Ranking nanobody variants against Cmr5

The starting design is a nanobody (VHH) modelled against a largely helical face of Cmr5, a CRISPR type III-B/RAMP module-associated protein from Tistrella. All structures and outcomes here come from computation, not measurement.

Target sequence: MTTTPSLDMLRAKHAYEAVKTVTGAQLVDYKRAARQMPARVLTNGIGQALAMLMRDGADQAKPDEASKLLCCHLTRWLTDGATPHPFRLAAGEALIEQLIAGNQELFVWMQRETLAYLGWLKTFAEAGISAGEGGADEGK

Starting binder sequence: QLQLVESGGGLVQAGGSMRLSCAASGSVSNYLVGWHRQAPGKQRELVAAIYLELTLYDDSVKGRFTISRDNTKNTVYLQMNSLKVEDTAVYYCARNAGPSSSTWYWGQGTQVTVSS

Folding the sequences together gives this model.
Amino acid sequence: MTTTPSLDMLRAKHAYEAVKTVTGAQLVDYKRAARQMPARVLTNGIGQALAMLMRDGADQAKPDEASKLLCCHLTRWLTDGATPHPFRLAAGEALIEQLIAGNQELFVWMQRETLAYLGWLKTFAEAGISAGEGGADEGK
Amino acid sequence: QLQLVESGGGLVQAGGSMRLSCAASGSVSNYLVGWHRQAPGKQRELVAAIYLELTLYDDSVKGRFTISRDNTKNTVYLQMNSLKVEDTAVYYCARNAGPSSSTWYWGQGTQVTVSS
């Protein structure tokens, strides 16, 4: 029996706490963003996928709150100092700069780790976790 | 096809206790298994979950509910103490198909009614 939590247990716990911050009103859009993100990562690479998420969340005319939340959740996991990640990355806008300046090992790790963590975010979002009484559940 | 059968629900006075059971036709040991509830007019919500050694609880039940698992019986339990009227709901057991999947296998549900 192992006495040490696996990395996957750490992902699950962190993702659970992240999804709890999503209000019921935001949950439908959050689920959609989380469902779409894996394909964006696989098609465009993690760097462009994160940049698109940041752009959509910061849109001056119609900010996408779900994109902002998802971006926050992904970047907090990737830069979490308490988790034994093989890379120590600065949060915020610097994350993309570090990826661009980094080597292929960092790129591969960040992409794989993001996809693994997204799996847990989707799981808990589909489970109906929210910070309060929510909107309609339209997820599959 | 995985089947989940909940039991143990019923009527209980506020402040009382109740234990729900979820018997699975297949393994629960390496999967996320959760207890969800749906009160009338509300959306279904995850109440507690277990994955390997990890247990997770909604803030509204933390300290009052305990999830546990018996892998030899493929059964997951929810011990509910200090029950409140707002805990009244249909309780569902569900197992996720895997971390990469949005698919859940659902039981039929068991009614829990907490009277004041």

Residues are numbered sequentially along each chain, not by an antibody scheme. The binder's L32 in CDR1 and Y51 and L56 in CDR2 cover an aromatic patch formed by the target's Y16, W120 and F124. Binder W104 in CDR3 lies against target T123 and A127. From the binder's framework, L46 adds nonpolar packing and D59 forms a salt bridge with target K20. Each trial mutates the reference, the best design so far, which is initially this one.

What happens with W104K in CDR3? The variant ranks far lower. Tryptophan rests on target T123 and A127, whereas the lysine variant cannot be placed with confidence. A flexible, charged side chain is probably a poor substitute for a broad ring over these small residues.

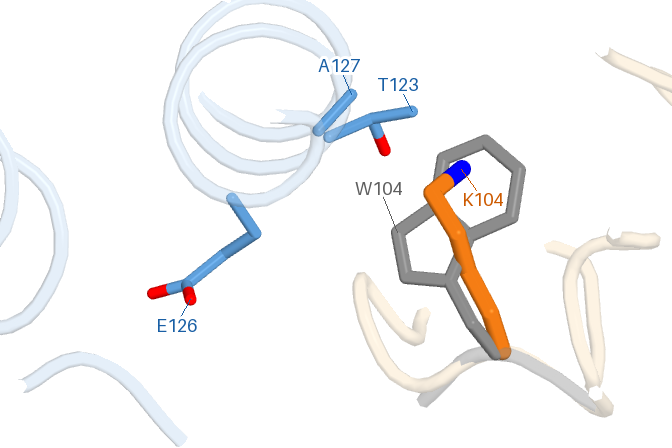
W104K laid onto the reference pose near target T123, E126 and A127, with the old side chain gray, the new one orange and target residues blue. Only one of the repeated predictions is pictured each time, with dashes for its possible hydrogen bonds; only those that persist from model to model count as bonds in the text.

How does Y51H in CDR2 fare? It is strongly disfavored by the calculation. Tyrosine hydrogen-bonds to target D8 and packs against target D8, M9 and W120. Histidine yields no reliable pose, perhaps because its shorter ring cannot span the same partners.

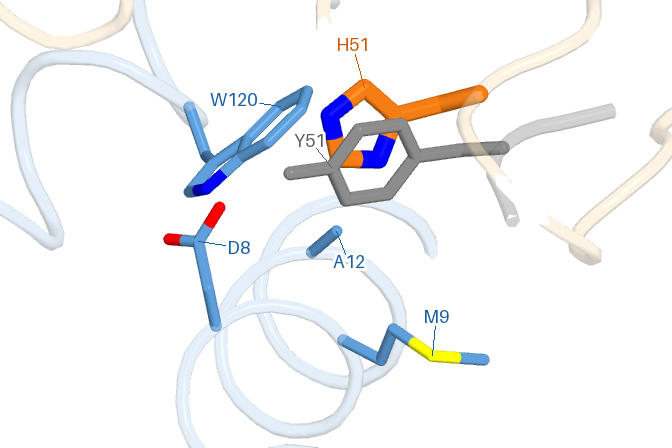
Y51H beside target D8, M9, A12 and W120.

What about Y51V at the same position? This too is predicted to impair binding greatly, and its placement is uncertain. Valine lacks the ring and hydroxyl that meet target W120 and D8, suggesting that nonpolar character alone is insufficient.

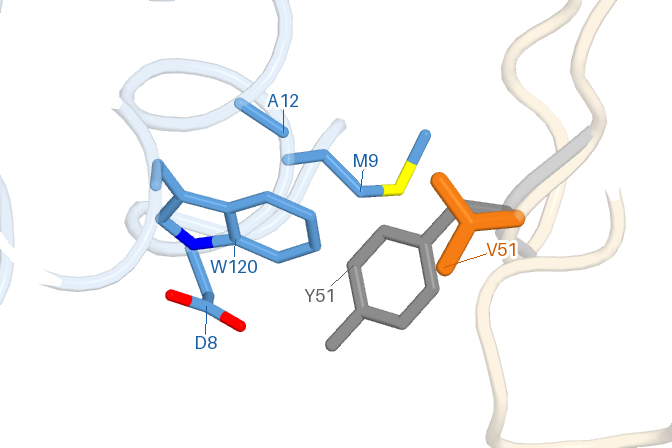
Y51V overlaid on the reference pose by target D8, M9, A12 and W120.

Where does L56W in CDR2, combined with N96L in CDR3, rank? Far lower than the reference. Binder L56 originally sits against target Y16 and F124, while binder N96 only grazes target T123. No dependable pose emerges afterward. Tryptophan may crowd the aromatic patch, but the two mutations cannot be judged separately.

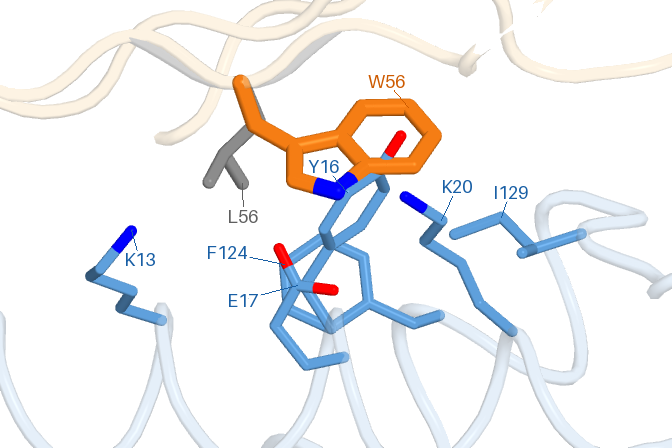
L56W laid onto the reference pose, with target residues including K13, Y16 and F124.

What does L32Q do in CDR1? It is computed to be highly unfavorable. Leucine contacts the rings of target W120 and F124, and glutamine leaves the binding mode unresolved. Burying a polar amide against those rings would plausibly be costly.

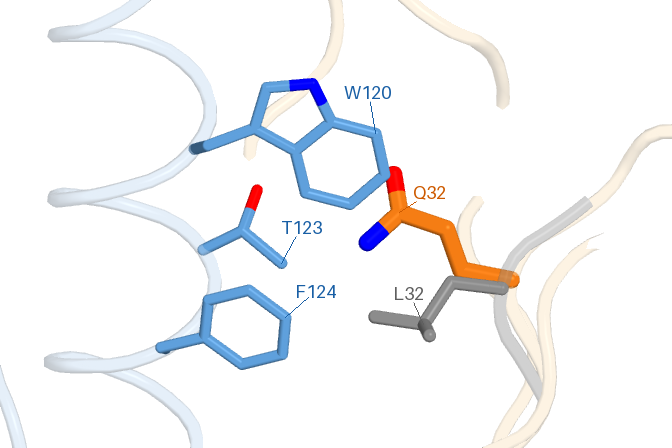
L32Q superimposed on the reference pose near target W120, T123 and F124.

How does P99R in CDR3 compare? It ranks higher and becomes the reference. Proline only skims target D8, G119, W120 and T123, whereas arginine packs against target D8 and W120 and forms a salt bridge with that aspartate. Its reach and complementary charge probably outweigh the loss of packing between binder L46 and target F124.

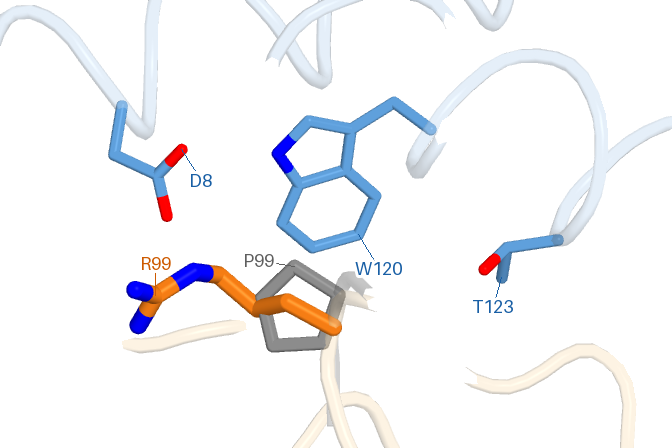
P99R with target D8, W120 and T123.

With binder R99 in place, what is the effect of Y51G? The calculation heavily disfavors it and gives no trustworthy pose. Glycine removes the whole side chain that meets target D8, M9 and W120, and the arginine apparently cannot compensate.

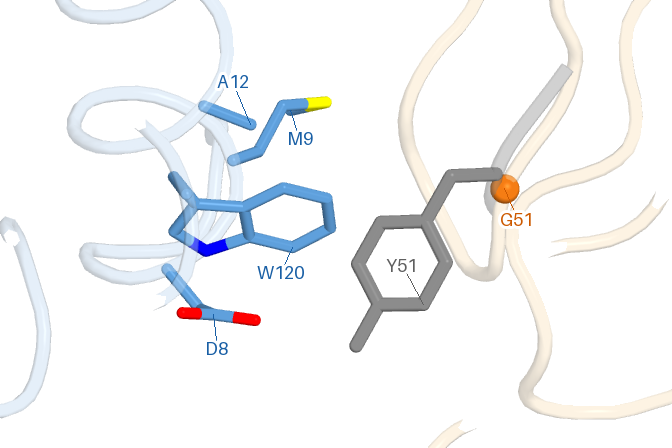
Y51G near target D8, M9, A12 and W120.

What follows from L32Y in CDR1? The design ranks much lower. Leucine fits against target W120 and F124, but with tyrosine the complex cannot be modelled confidently. Taken with the glutamine result, this suggests a site suited to a compact, nonpolar side chain.

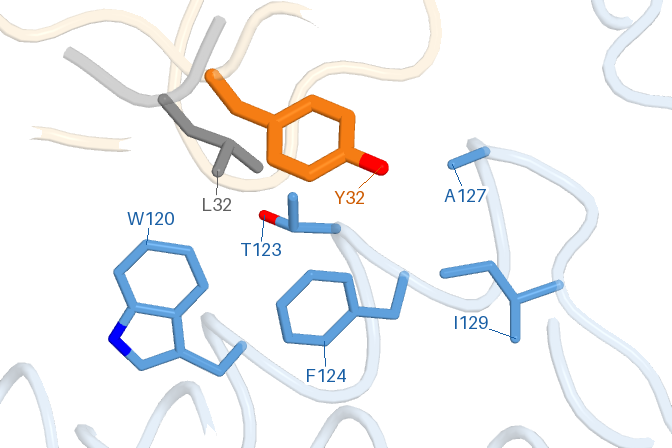
L32Y among target W120, T123, F124, A127 and I129.

How does N96P, near the start of CDR3, fare? It is predicted to improve binding and is carried forward. Proline, like asparagine, only brushes target T123, but the backbone of binder S100 gains a hydrogen bond to target K122. Proline restricts backbone motion, so it may act by setting the loop's shape.

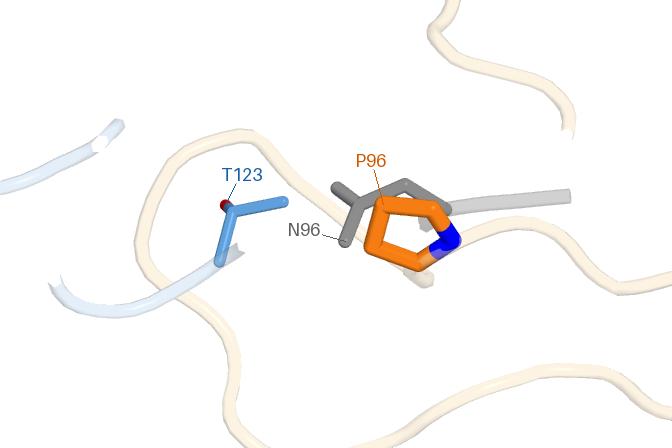
N96P next to target T123.

What does V28I in CDR1 change? The ranking is essentially level, and the reference stays. Neither valine nor the slightly larger isoleucine keeps a steady contact with the target, which fits the neutral result.

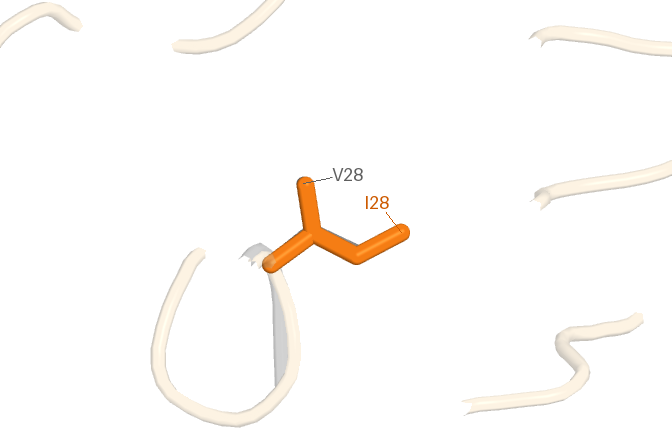
V28I, with no target residue close enough to draw.

What happens when L52E and T55P enter CDR2 together? The pair is computed to be very unfavorable. Glutamate retains leucine's packing on target M9 and adds a hydrogen bond to target S6, but brings negative charge close to target D8. Binder position 55 has no lasting target contact before or after. The pose shifts: binder L56 gains contact with target K13, while binder L46 loses its hold on target A127 and G128, and binder L54 leaves target A12. Charge repulsion, a backbone distorted by proline, or both could be responsible.

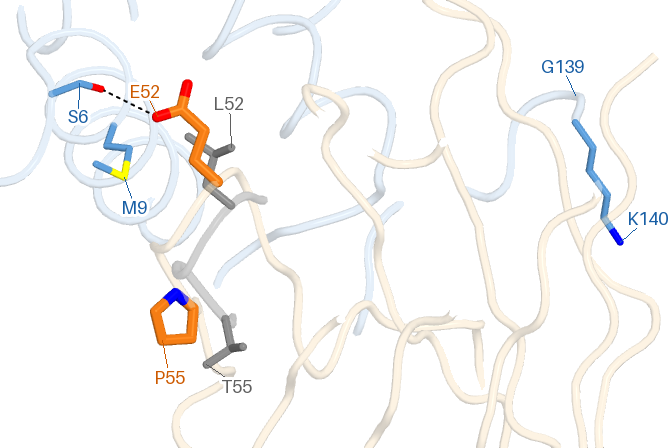
L52E and T55P with target S6, M9, G139 and K140.

Where does S102Q in CDR3 rank? About even with the reference, so it is not kept. Serine lightly touches target R35 and E126, and the longer glutamine packs against that arginine. The added contact brings no evident advantage.

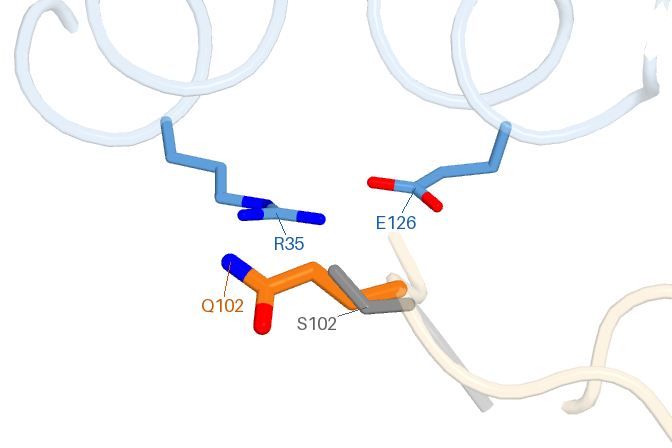
S102Q beside target R35 and E126.

What comes of pairing V28I in CDR1 with S100F in CDR3? The calculation favors the pair, and both mutations join the reference. Binder I28 still makes no steady target contact. Phenylalanine preserves the backbone hydrogen bond to target K122 and adds packing on target A116, G119 and W120, where alanine and glycine plausibly leave room for a ring. Binder S102 gains a hydrogen bond to target K122, although binder R99 now lies near the like-charged target R11. Since V28I alone is neutral, S100F probably supplies the gain.

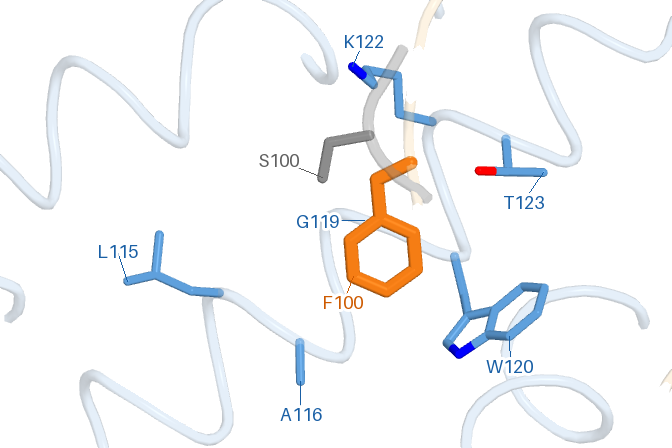
S100F with target residues including A116, G119, W120 and K122.

How do Y51H and D58L fare together in CDR2? They rank far lower. Histidine keeps tyrosine's contact with target W120 but loses target D8 and M9. At binder position 58, the backbone hydrogen bond to target Y16 gives way to a glancing touch. Elsewhere, binder F100 loses target A116, while binder E53 and W104 pick up target M9 and E126, respectively. The earlier Y51H trial suggests that histidine could explain the drop, leaving the share of D58L unknown.

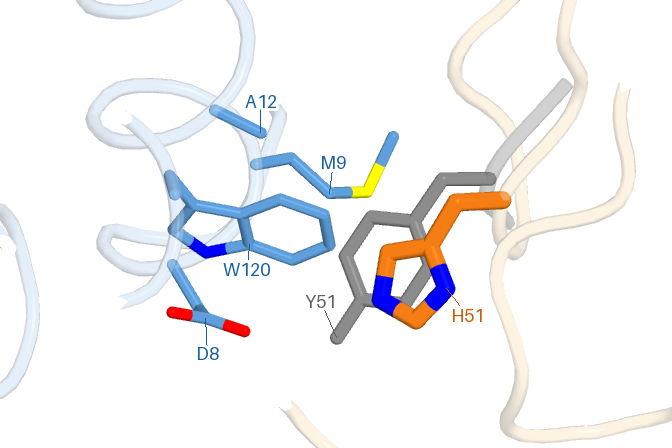
Y51H shown with target D8, M9, A12 and W120.

What is the outcome of L56F in CDR2 with S102P in CDR3? The combination is predicted to impair binding severely. Phenylalanine keeps leucine's contacts with target K13, Y16 and F124 and adds target A12. However, binder L54 loses target A12 and K13, and binder Y51 no longer packs against target D8. Proline gives up serine's hydrogen bonds to target K122 and E126. The larger ring may displace its neighbors, but the lost hydrogen bonds could matter as much.

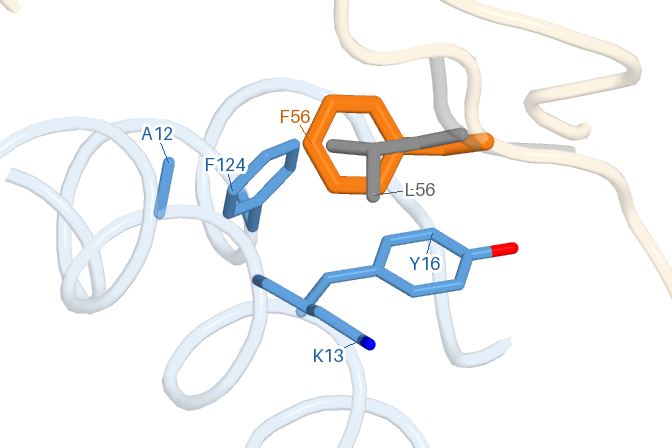
L56F among target A12, K13, Y16 and F124.

What about Y51W in CDR2 alongside F100W in CDR3? This variant is sharply disfavored by the calculation. Binder W51 still packs against target D8, M9 and W120, but without tyrosine's hydrogen bond. Binder W100 retains target G119 and the backbone bond to target K122, yet loses target A116 and W120. Binder L46 also loses target A127, while binder E53 and W104 gain target M9 and E126, respectively. Either tryptophan may fit poorly, and the trial does not separate them.

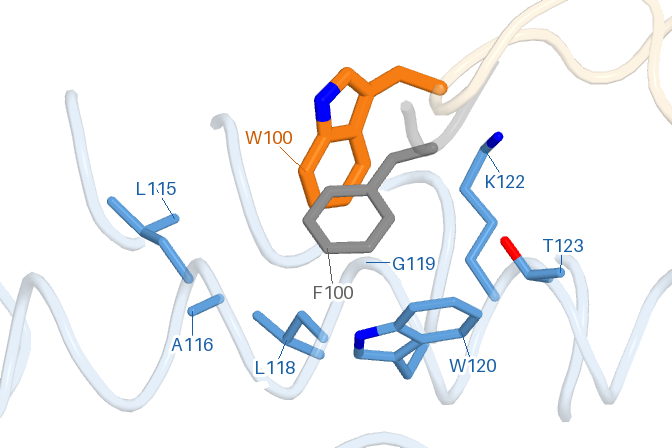
F100W near target residues including A116, G119, W120 and K122.

How does Y51S in CDR2 compare? It ranks much lower, with no convincing placement on the target. Serine has a hydroxyl, but probably cannot reach target D8 as tyrosine does, and it has no ring to lay against target M9 and W120.

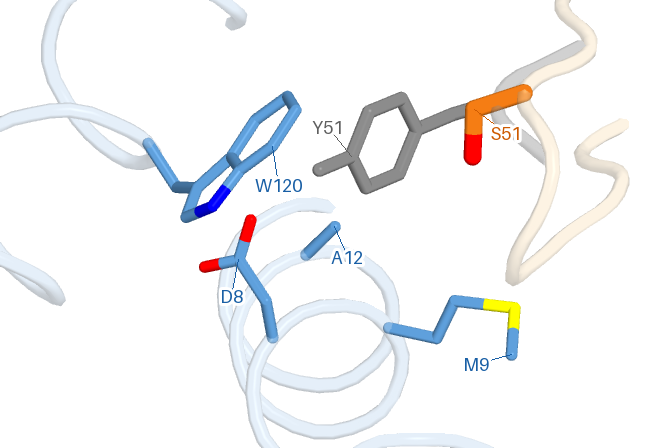
Y51S laid onto the reference pose beside target D8, M9, A12 and W120.

The best design overall carries V28I, N96P, P99R and S100F. It ranks far higher than the start, and its interface is predicted with confidence.

Final binder sequence: QLQLVESGGGLVQAGGSMRLSCAASGSISNYLVGWHRQAPGKQRELVAAIYLELTLYDDSVKGRFTISRDNTKNTVYLQMNSLKVEDTAVYYCARPAGRFSSTWYWGQGTQVTVSS

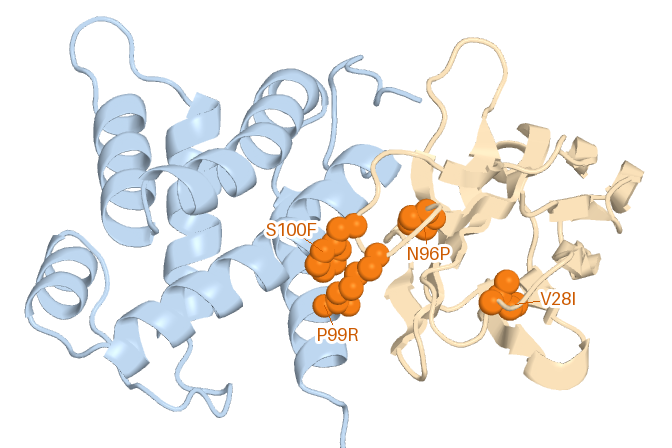
The final complex, with the target pale blue, the binder pale orange and side chains that differ from the start as orange spheres.

Against this target, the predictions favor closely fitted nonpolar side chains over the aromatic patch, with polar partners around it. Binder position 51 calls for tyrosine, which combines packing on target M9 and W120 with a hydrogen bond to target D8. Leucine suits binder position 32, and tryptophan suits 104. The binder's leucines at 46, 52, 54 and 56 extend the modelled packing, though none is tested alone.

In the binder's CDR3, the calculation favors proline at 96, probably for loop shape, arginine at 99 to pair with target D8, and phenylalanine at 100 to cover target A116, G119 and W120. Binder position 102 accepts serine or glutamine, and 28 accepts valine or isoleucine.

The predictions argue against replacing binder Y51, adding polarity or bulk at 32, and putting lysine at 104. More tentatively, because the evidence comes from paired mutations, they disfavor aromatic rings at binder position 56, tryptophan at 100, proline at 55 or 102, and negative charge beside target D8.